# Reshaping an antibody Fv against a CYTH domain-containing protein

Our target, a CYTH domain-containing protein: MKFEISLKKENLLNIMRRTGYAPEPPAPSGEEVYYRSLGGRYPRFHIYARMLPEEKMAIANLHLDQKQPSYQGMASHGGEYDGQAVELEAARVKSMTG

Our starting Fv, numbered sequentially along each chain: VH: QVQLVQSGAEVKKPGASVKVSCKAFGYTFTNYFIHWVRQAPGQGLEWVGWILPNTGLTNYAQKFQGRVTMTRDTSISTAYMELSRLRSDDTAVYYCARLDAQDSDEYYMDYWGQGTMVTVSS VL: DIQMTQSPSSVSASVGDRVTIACRASQSIENYLNWYQQRPGKAPQLLIYAASKLASGVPSRFSGSGSGTDFTLTINSLQPEDFATYYCQQSFSAPLTFGGGTKLEIK

Predicted structure:
């Protein structure tokens, strides 16, 4: 899920840390990478952020990482939970960025 | 002083529902998951699920999916677990425990409530 | 789901003894392994986290070791207050799962 983060008042690292995200090494694309765990190493949220310095903004792309690649089988409903979880988390992060 | 204080013991009939409360003291309630763990008499610990109080997001063990609902009221720093369609094998002590939602890479339940005995009998 | 197997299920020991308790995971959990102590009629209490780190206020006679799938809890020089049930618990992947427990009884 993609959403915008304003960087007018503070940098991305500070925003991520106060929203409970920890940094990881940047992606090969140059995107900044952050994660937030959900009570164990997995599942976890990941944010891939593309910086737009001229706009003082970042484009955040939020995912829920289950570690397991999906296999179409017993449960075809994991994506529905993941979509709801991602929407709630994006709303939380956006509400804290102001 | 960090403390989790749970509601009192409950006696229920099969088919009923129970709602257990867990009130948090001495810390920022929204910075911690609330986990629910139960223990049947003479048995081990069984994870029921968690709630993240700042978003209301929940995650339930598959065994309880469809019968358990976890909620919270952040204005009074209180989490709730409701279990419906009770059976005799739901008889257990139900614990709440906190887990830091803001620390990375260290995942443990450091403070536990005192437990709530739920007895399901005909 | 990750299954946690504890052994033994119970052990009898005397004050001053050294006791070890084993915990095995059904797959690698790296170091995401916790130990809890539960005294009769009480809630569990965190003892060790990240396989080997002592929780605040835990006496140094407790130690944890292991990584991957095989873990141990060691209690050196048992004290009367150590007679309890001990649980391992993995925090690698939800659902968080516990071992079956090891009851430590006074001989």
């Amino acid at each position: 899920m993609k959403f915008e983060i304003s960087l007018k008042k503070e940098n991305l690292l500070n925003i991520m840390r106060r929203t409970g995200y920890a940094p990881e090494p940047p992606a090969p694309s140059g995107e900044e990478v952050y994660y937030r765990s959900l009570g164990g190493r997995y599942p976890r949220f990941h944010i891939y952020a593309r910086m737009l310095p001229e706009e003082k903004m970042a484009i955040a792309n939020l995912h829920l990482d289950q570690k397991q690649p999906s296999y179409q089988g017993m449960a075809s409903h994991g994506g529905e939970y993941d979509g709801q979880a991602v929407e709630l988390e994006a709303a939380r992060v956006k509400s804290m960025t102001g | 002083q960090v403390q989790l204080v749970q509601s009192g013991a409950e006696v229920k009939k099969p088919g009923a529902s129970v709602k257990v409360s867990c009130k948090a003291f001495g810390y920022t309630f929204t910075n911690y998951f609330i986990h629910w763990v139960r223990q049947a008499p003479g048995q081990g610990l069984e994870w029921v699920g968690w709630i993240l109080p700042n978003t209301g997001l929940t995650n339930y063990a598959q065994k309880f999916q469809g019968r358990v609902t976890m909620t919270r009221d952040t204005s009074i720093s209180t989490a709730y677990m409701e279990l419906s369609r009770l059976r005799s094998d739901d008889t257990a002590v139900y614990y709440c425990a906190r887990l830091d939602a803001q620390d990375s890479d260290e995942y443990y339940m450091d403070y536990w409530g005192q437990g709530t005995m739920v007895t399901v009998s005909s | 789901d990750i299954q946690m197997t504890q052994s033994p299920s119970s052990v009898s020991a005397s004050v001053g003894d050294r006791v070890t308790i084993a915990c095995r995971a059904s797959q690698s959990i790296e170091n995401y392994l916790n130990w809890y102590q539960q005294r009769p009629g009480k809630a569990p209490q965190l003892l060790i986290y990240a396989a080997s780190k002592l929780a605040s206020g835990v006496p140094s006679r407790f130690s944890g070791s292991g990584s991957g799938t095989d873990f141990t809890l060691t209690i050196n020089s048992l004290q009367p207050e150590d007679f309890a049930t001990y649980y391992c618990q993995q925090s690698f992947s939800a659902p968080l799962t516990f071992g079956g427990g090891t009851k430590l009884e006074i001989k």

Every structure and binding outcome here was predicted by computation, and none was measured.

## Step 1: heavy-chain L52->I and L57->I

We began in CDR-H2. Once heavy-chain L52->I and L57->I were made, the predicted interaction with the target was undermined. Isoleucine is as greasy as leucine but branches closer to the backbone. Neither version could be placed reliably on the target, so no contacts explained the drop, and neither change could be blamed alone. The starting sequence remained our working design, the best one so far.

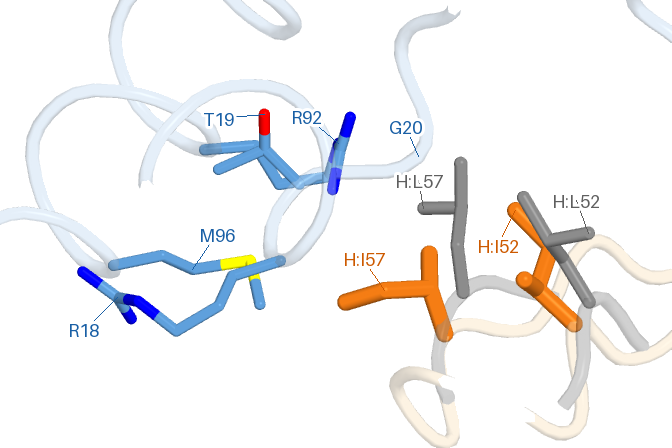
Heavy-chain L52->I and L57->I with target R18, T19, G20, R92 and M96, the old binder laid onto the new pose, with old side chains gray, new ones orange and target residues blue. Only one of the repeated predictions is pictured each time, with dashes for its possible hydrogen bonds; some don't hold up in repeat predictions, and the text doesn't count them.

## Step 2: light-chain F92->Y

Light-chain F92->Y, in CDR-L3, was predicted to be neutral for binding relative to the working design. With phenylalanine there had been no dependable pose. Tyrosine lay against target R41 and Y42, and its backbone hydrogen-bonded to theirs. The added hydroxyl had no evident partner, which may be why it brought no advantage. We kept phenylalanine.

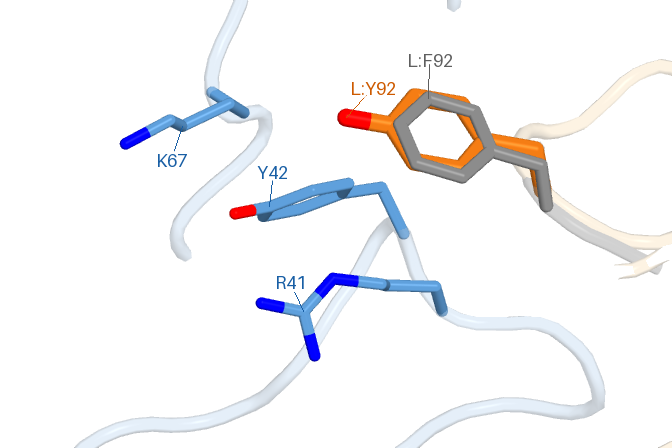
Light-chain F92->Y with target R41, Y42 and K67.

## Step 3: light-chain S91->E

In the light-chain S91->E variant, the modelled interaction was weakened. A small CDR-L3 side chain had become longer and negatively charged, but with the binding pose uncertain before and after, we could not tell whether size or charge mattered. Serine stayed.

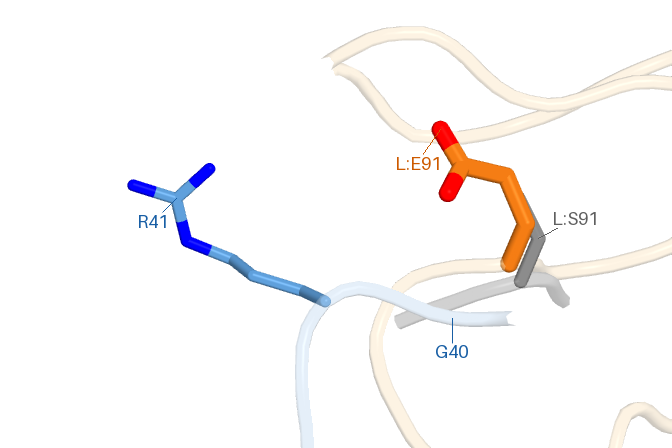
Light-chain S91->E with target G40 and R41.

## Step 4: heavy-chain F33->L

Once heavy-chain F33->L was made, predicted binding suffered. This replaced a flat aromatic ring in CDR-H1 with a smaller, branched side chain. Neither model settled into a trustworthy pose, so the cause remained open, and we set the change aside.

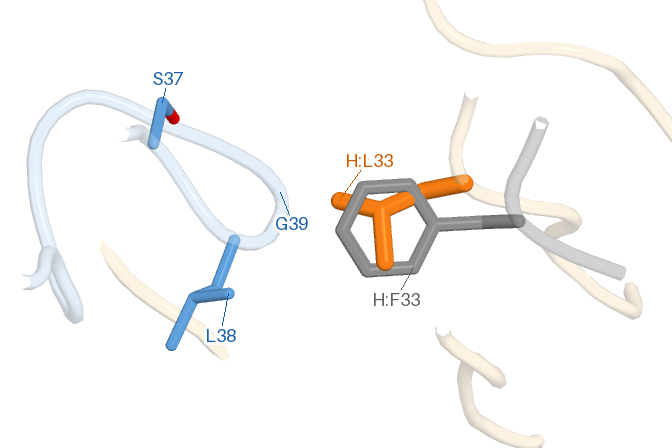
Heavy-chain F33->L with target S37, L38 and G39.

## Step 5: heavy-chain F33->Y

What about keeping that ring and adding a hydroxyl? Heavy-chain F33->Y was expected to be detrimental to binding, compared with the working design. An aromatic ring alone was apparently not enough, although again we had no reliable contacts to say why. Phenylalanine stayed.

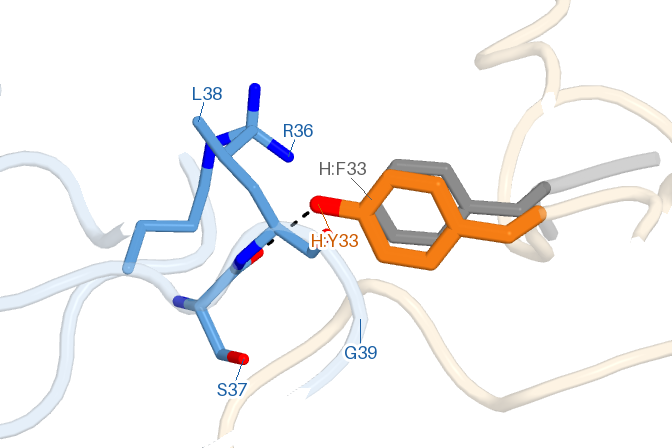
Heavy-chain F33->Y with target R36, S37, L38 and G39.

## Step 6: light-chain F92->D

In the light-chain F92->D variant, the predicted interaction was greatly strengthened. Where phenylalanine had left the pose unresolved, aspartate formed salt bridges with target R41 and K67, rested against that lysine, and made a main-chain hydrogen bond with target Y42.

Recall that tyrosine had made this backbone bond too. The likelier source of the gain was therefore the negative charge, placed where the target offered positive side chains. This variant became the working design.

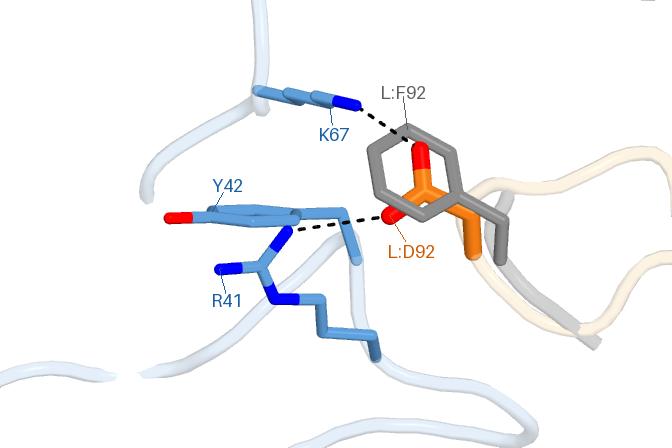
Light-chain F92->D with target R41, Y42 and K67.

## Step 7: light-chain A94->D

Once light-chain A94->D was made, further along CDR-L3, the computed interaction remained about as strong as in the working design. Aspartate kept alanine's backbone hydrogen bond with target Y42, added a bond to the backbone of target G40, and touched target P43.

Meanwhile, target G39 lost its hydrogen bond from heavy-chain H35 and its packing with heavy-chain L99. The gains and losses plausibly cancelled, and this acid found no salt bridge. We retained alanine.

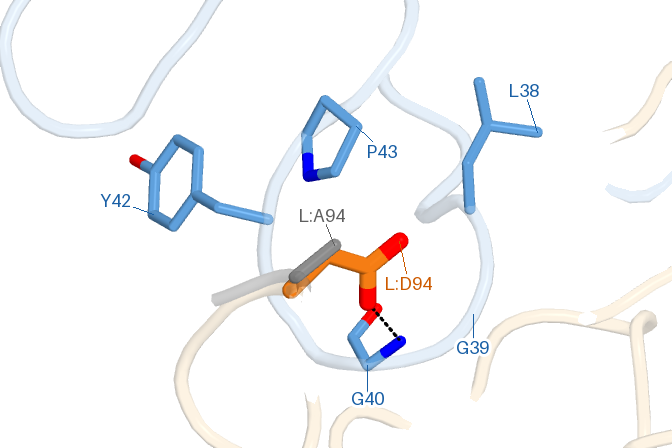
Light-chain A94->D with target L38, G39, G40, Y42 and P43.

## Step 8: heavy-chain N54->E

Heavy-chain N54->E, in CDR-H2, was predicted to benefit binding relative to the working design. Asparagine had only grazed target R36, on a strand, and target R92, on a helix. Glutamate formed salt bridges with both and leaned against the latter. Its extra reach and negative charge probably suited this pair of arginines, and we carried the change forward.

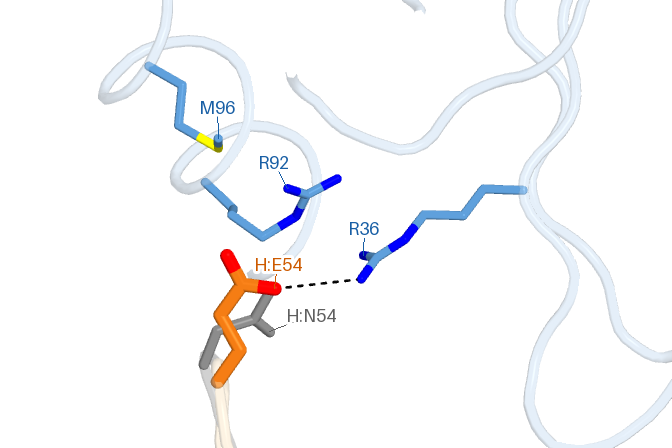
Heavy-chain N54->E with target R36, R92 and M96.

## Step 9: light-chain A94->Y

In the light-chain A94->Y variant, the modelled interaction was severely weakened. Locally, tyrosine looked productive. It kept alanine's backbone bond with target Y42, lay against target L38, G39, G40 and P43, and hydrogen-bonded to the backbone of target L38 and G39.

But heavy-chain H35 and W50 lost their hold on target G39. New contacts from heavy-chain Y107 to that glycine and from light-chain D92 to the target R41 backbone did not compensate. The large ring may have disturbed how the target loop sat against the heavy chain. Alanine stayed.

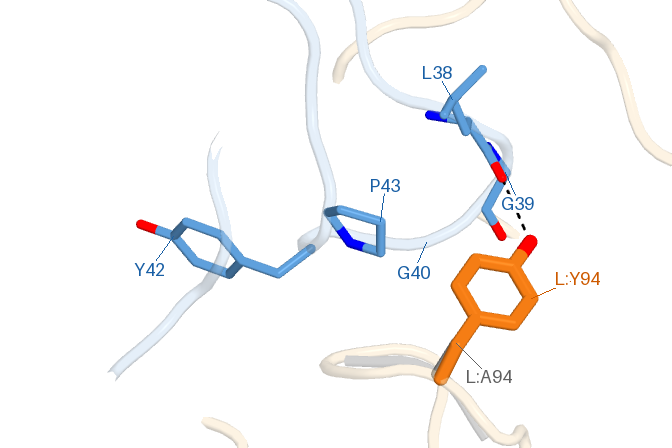
Light-chain A94->Y with target L38, G39, G40, Y42 and P43.

## Step 10: light-chain Y32->D

Once light-chain Y32->D was made in CDR-L1, predicted binding was preserved at about the working design's level. Like tyrosine, aspartate packed against target R41, and it added a salt bridge there. Heavy-chain S104 also picked up contact with target Y35.

However, light-chain D92 lost its own bridge to that arginine. The target residue seemed simply to have changed partners, so the extra acid bought little. We kept tyrosine.

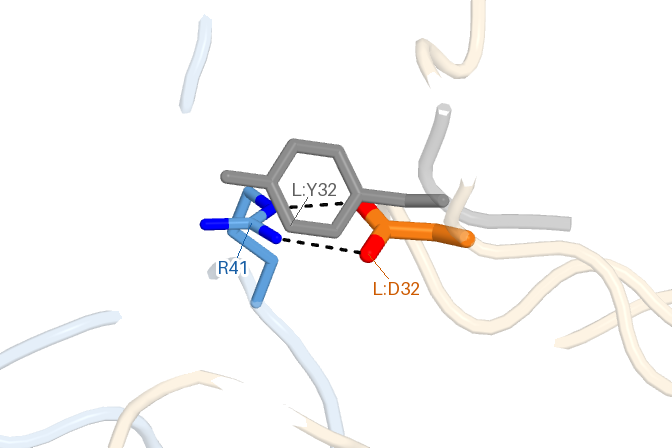
Light-chain Y32->D with target R41.

## Step 11: light-chain D92->Y

Light-chain D92->Y was expected to be highly detrimental to binding relative to the working design. Tyrosine offered packing and backbone hydrogen bonds to target R41 and Y42, but the salt bridges to target R41 and K67 were gone.

Heavy-chain H35 and W50 also let go of target G39, although heavy-chain Y107 gained contact with it and heavy-chain S104 reached target Y35. The result supported the idea that charge mattered at this position, and aspartate remained.

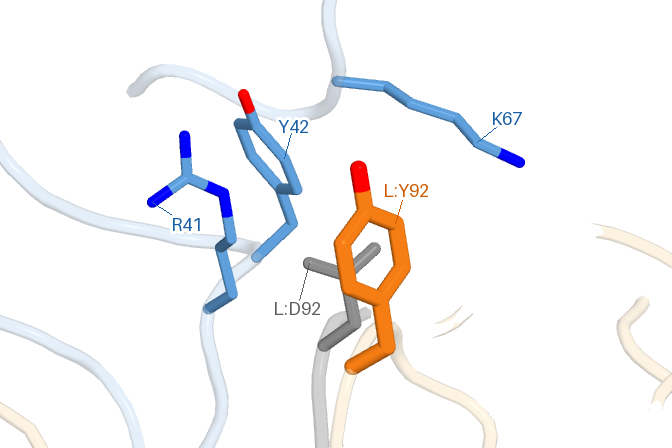
Light-chain D92->Y with target R41, Y42 and K67.

## Step 12: heavy-chain F33->L

In the heavy-chain F33->L variant, now built on the updated working design, the computed interaction was sharply weakened. This time we had contacts to read. Phenylalanine had covered target L38 and G39, whereas leucine reached only the former.

Target G39 also lost its hydrogen bond from heavy-chain H35 and its packing with heavy-chain W50, and heavy-chain L57 came away from target L38. The ring probably helped seat this loop against its neighbours, and we kept it.

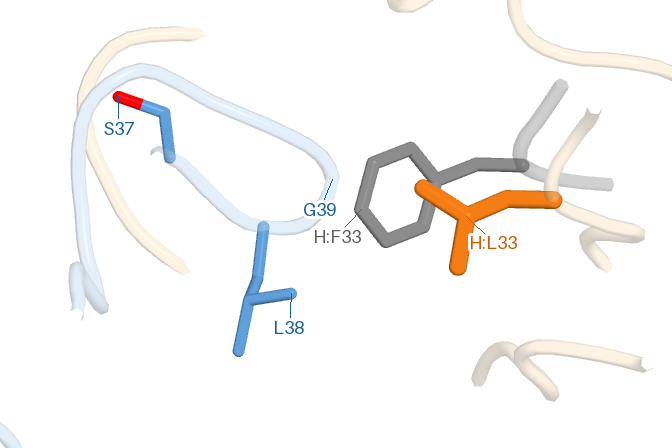
Heavy-chain F33->L with target S37, L38 and G39.

## Step 13: light-chain D92->M

Once light-chain D92->M was made, the predicted interaction was undermined. Methionine rested on target R41 and made backbone bonds with target R41 and Y42, but being uncharged, it could not replace aspartate's salt bridges. Heavy-chain H35 and W50 again lost contact with target G39.

The penalty was milder than with tyrosine, perhaps because a flexible chain was easier to accommodate than a ring. Aspartate stayed.

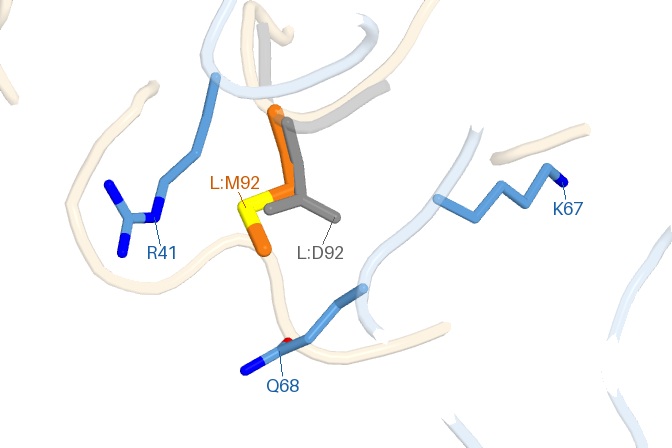
Light-chain D92->M with target R41, K67 and Q68.

## Step 14: heavy-chain L52->D

In the heavy-chain L52->D variant, modelled binding was weakened. Leucine had only brushed target R36, and aspartate formed a salt bridge with it. Another bridge appeared between heavy-chain D105 and target R44.

Yet heavy-chain E54 lost its bridge to target R36, and heavy-chain L57 slipped off target F45. Neighbouring acids in CDR-H2 may have competed for the same arginine, at the cost of hydrophobic packing. We retained leucine.

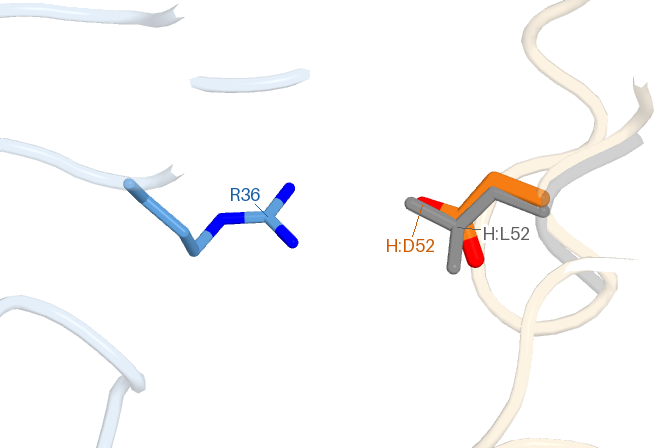
Heavy-chain L52->D with target R36.

## Step 15: heavy-chain F33->L and S104->R

In the variant combining heavy-chain F33->L and S104->R, the predicted interaction was weakened. In CDR-H3, serine had made no lasting target contact, while arginine reached target A22. Leucine, however, again failed to cover target G39, and heavy-chain H35 and W50 lost that glycine too.

The drop was smaller than for leucine alone in step 12, suggesting that arginine recovered some ground. Neither change was kept.

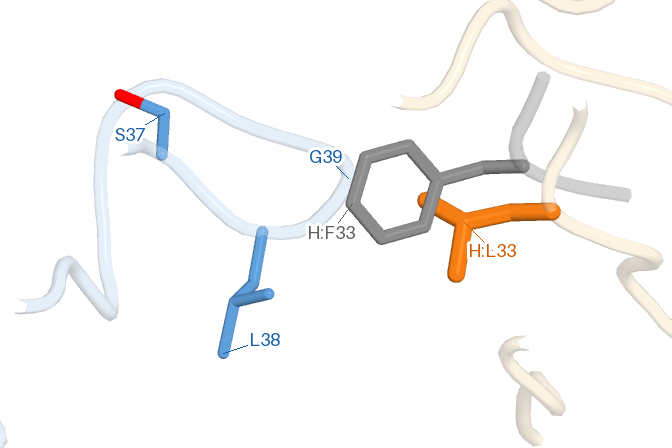
Heavy-chain F33->L with target S37, L38 and G39.

## Step 16: heavy-chain S104->H and Y107->F

Once heavy-chain S104->H and Y107->F were made together in CDR-H3, the predicted interaction was strengthened. Unlike serine, histidine settled against target Y21, A22 and Y35, and its backbone hydrogen-bonded to the last of these. Phenylalanine gave up tyrosine's hydrogen bond to target S37 but still lay across target S37, G40 and R41.

The histidine ring's new packing was a tempting explanation, but neither change was tried alone, so the credit belonged to the pair. Both entered the working design.

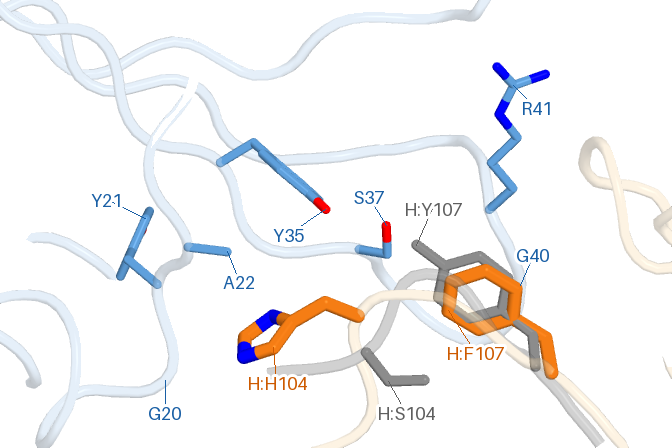
Heavy-chain S104->H and Y107->F with target Y21, A22, Y35, S37, G40 and R41.

## Step 17: heavy-chain F107->T

Heavy-chain F107->T was predicted to be detrimental to binding relative to the working design. Phenylalanine had spanned target S37, G40 and R41, while threonine touched only the glycine. Heavy-chain H104 also lost its backbone bond to target Y35, and a new hydrogen bond from light-chain Q27 to target Q68 did not make up the difference. Threonine was probably too small for this surface, so phenylalanine stayed.

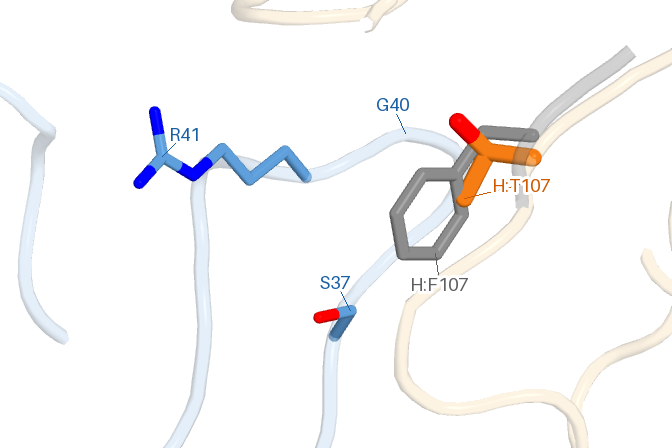
Heavy-chain F107->T with target S37, G40 and R41.

## What this target wants from a binder

The best design overall came from step 16 and was predicted to bind far better than the start, with a confidently modelled interface. It carried light-chain F92->D and heavy-chain N54->E, S104->H and Y107->F.

Its sequence: VH: QVQLVQSGAEVKKPGASVKVSCKAFGYTFTNYFIHWVRQAPGQGLEWVGWILPETGLTNYAQKFQGRVTMTRDTSISTAYMELSRLRSDDTAVYYCARLDAQDHDEFYMDYWGQGTMVTVSS VL: DIQMTQSPSSVSASVGDRVTIACRASQSIENYLNWYQQRPGKAPQLLIYAASKLASGVPSRFSGSGSGTDFTLTINSLQPEDFATYYCQQSDSAPLTFGGGTKLEIK

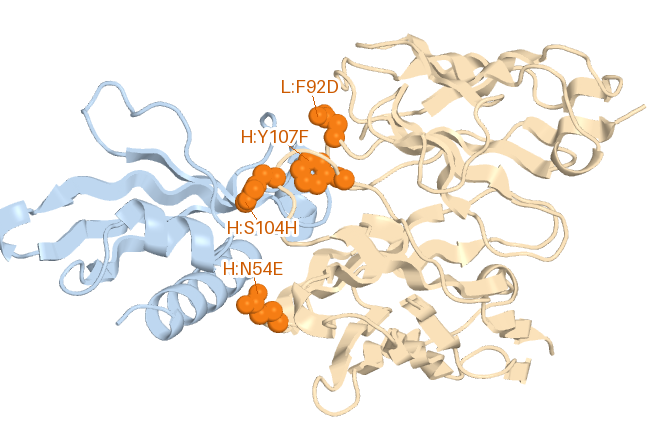
The whole final complex, with the target pale blue, the binder pale orange and the side chains that differ from the start as orange spheres.

So what should you take away? First, the predictions favored well-placed acids facing the target's basic patches. Light-chain D92, paired with target R41 and K67, gave the largest gain, and heavy-chain E54 engaged target R36 and R92. Light-chain E30, Y32 and S91 further surrounded target R41.

Second, they favored a close fit around the target loop from L38 to Y42. Heavy-chain F33, H35, W50 and L99 cradled target G39, with phenylalanine preferred over leucine or tyrosine at heavy-chain 33. A small alanine sufficed at light-chain 94, where the contact came from the backbone, while a ring did better than threonine at heavy-chain 107. Beyond that loop, heavy-chain H104, favored together with heavy-chain F107, covered target Y21, A22 and Y35, and heavy-chain L57 supplied hydrophobic packing against target F45, Y81 and A85.

Finally, the predictions argued against an uncharged residue at light-chain 92, a bulky ring at light-chain 94, and a smaller aliphatic residue at heavy-chain 33, all of which loosened contacts around target G39. Nor did they reward extra acids at light-chain 32 or heavy-chain 52, where the nearby arginine already had a partner. They favored new contacts that left the existing salt bridges and the fit around that glycine intact.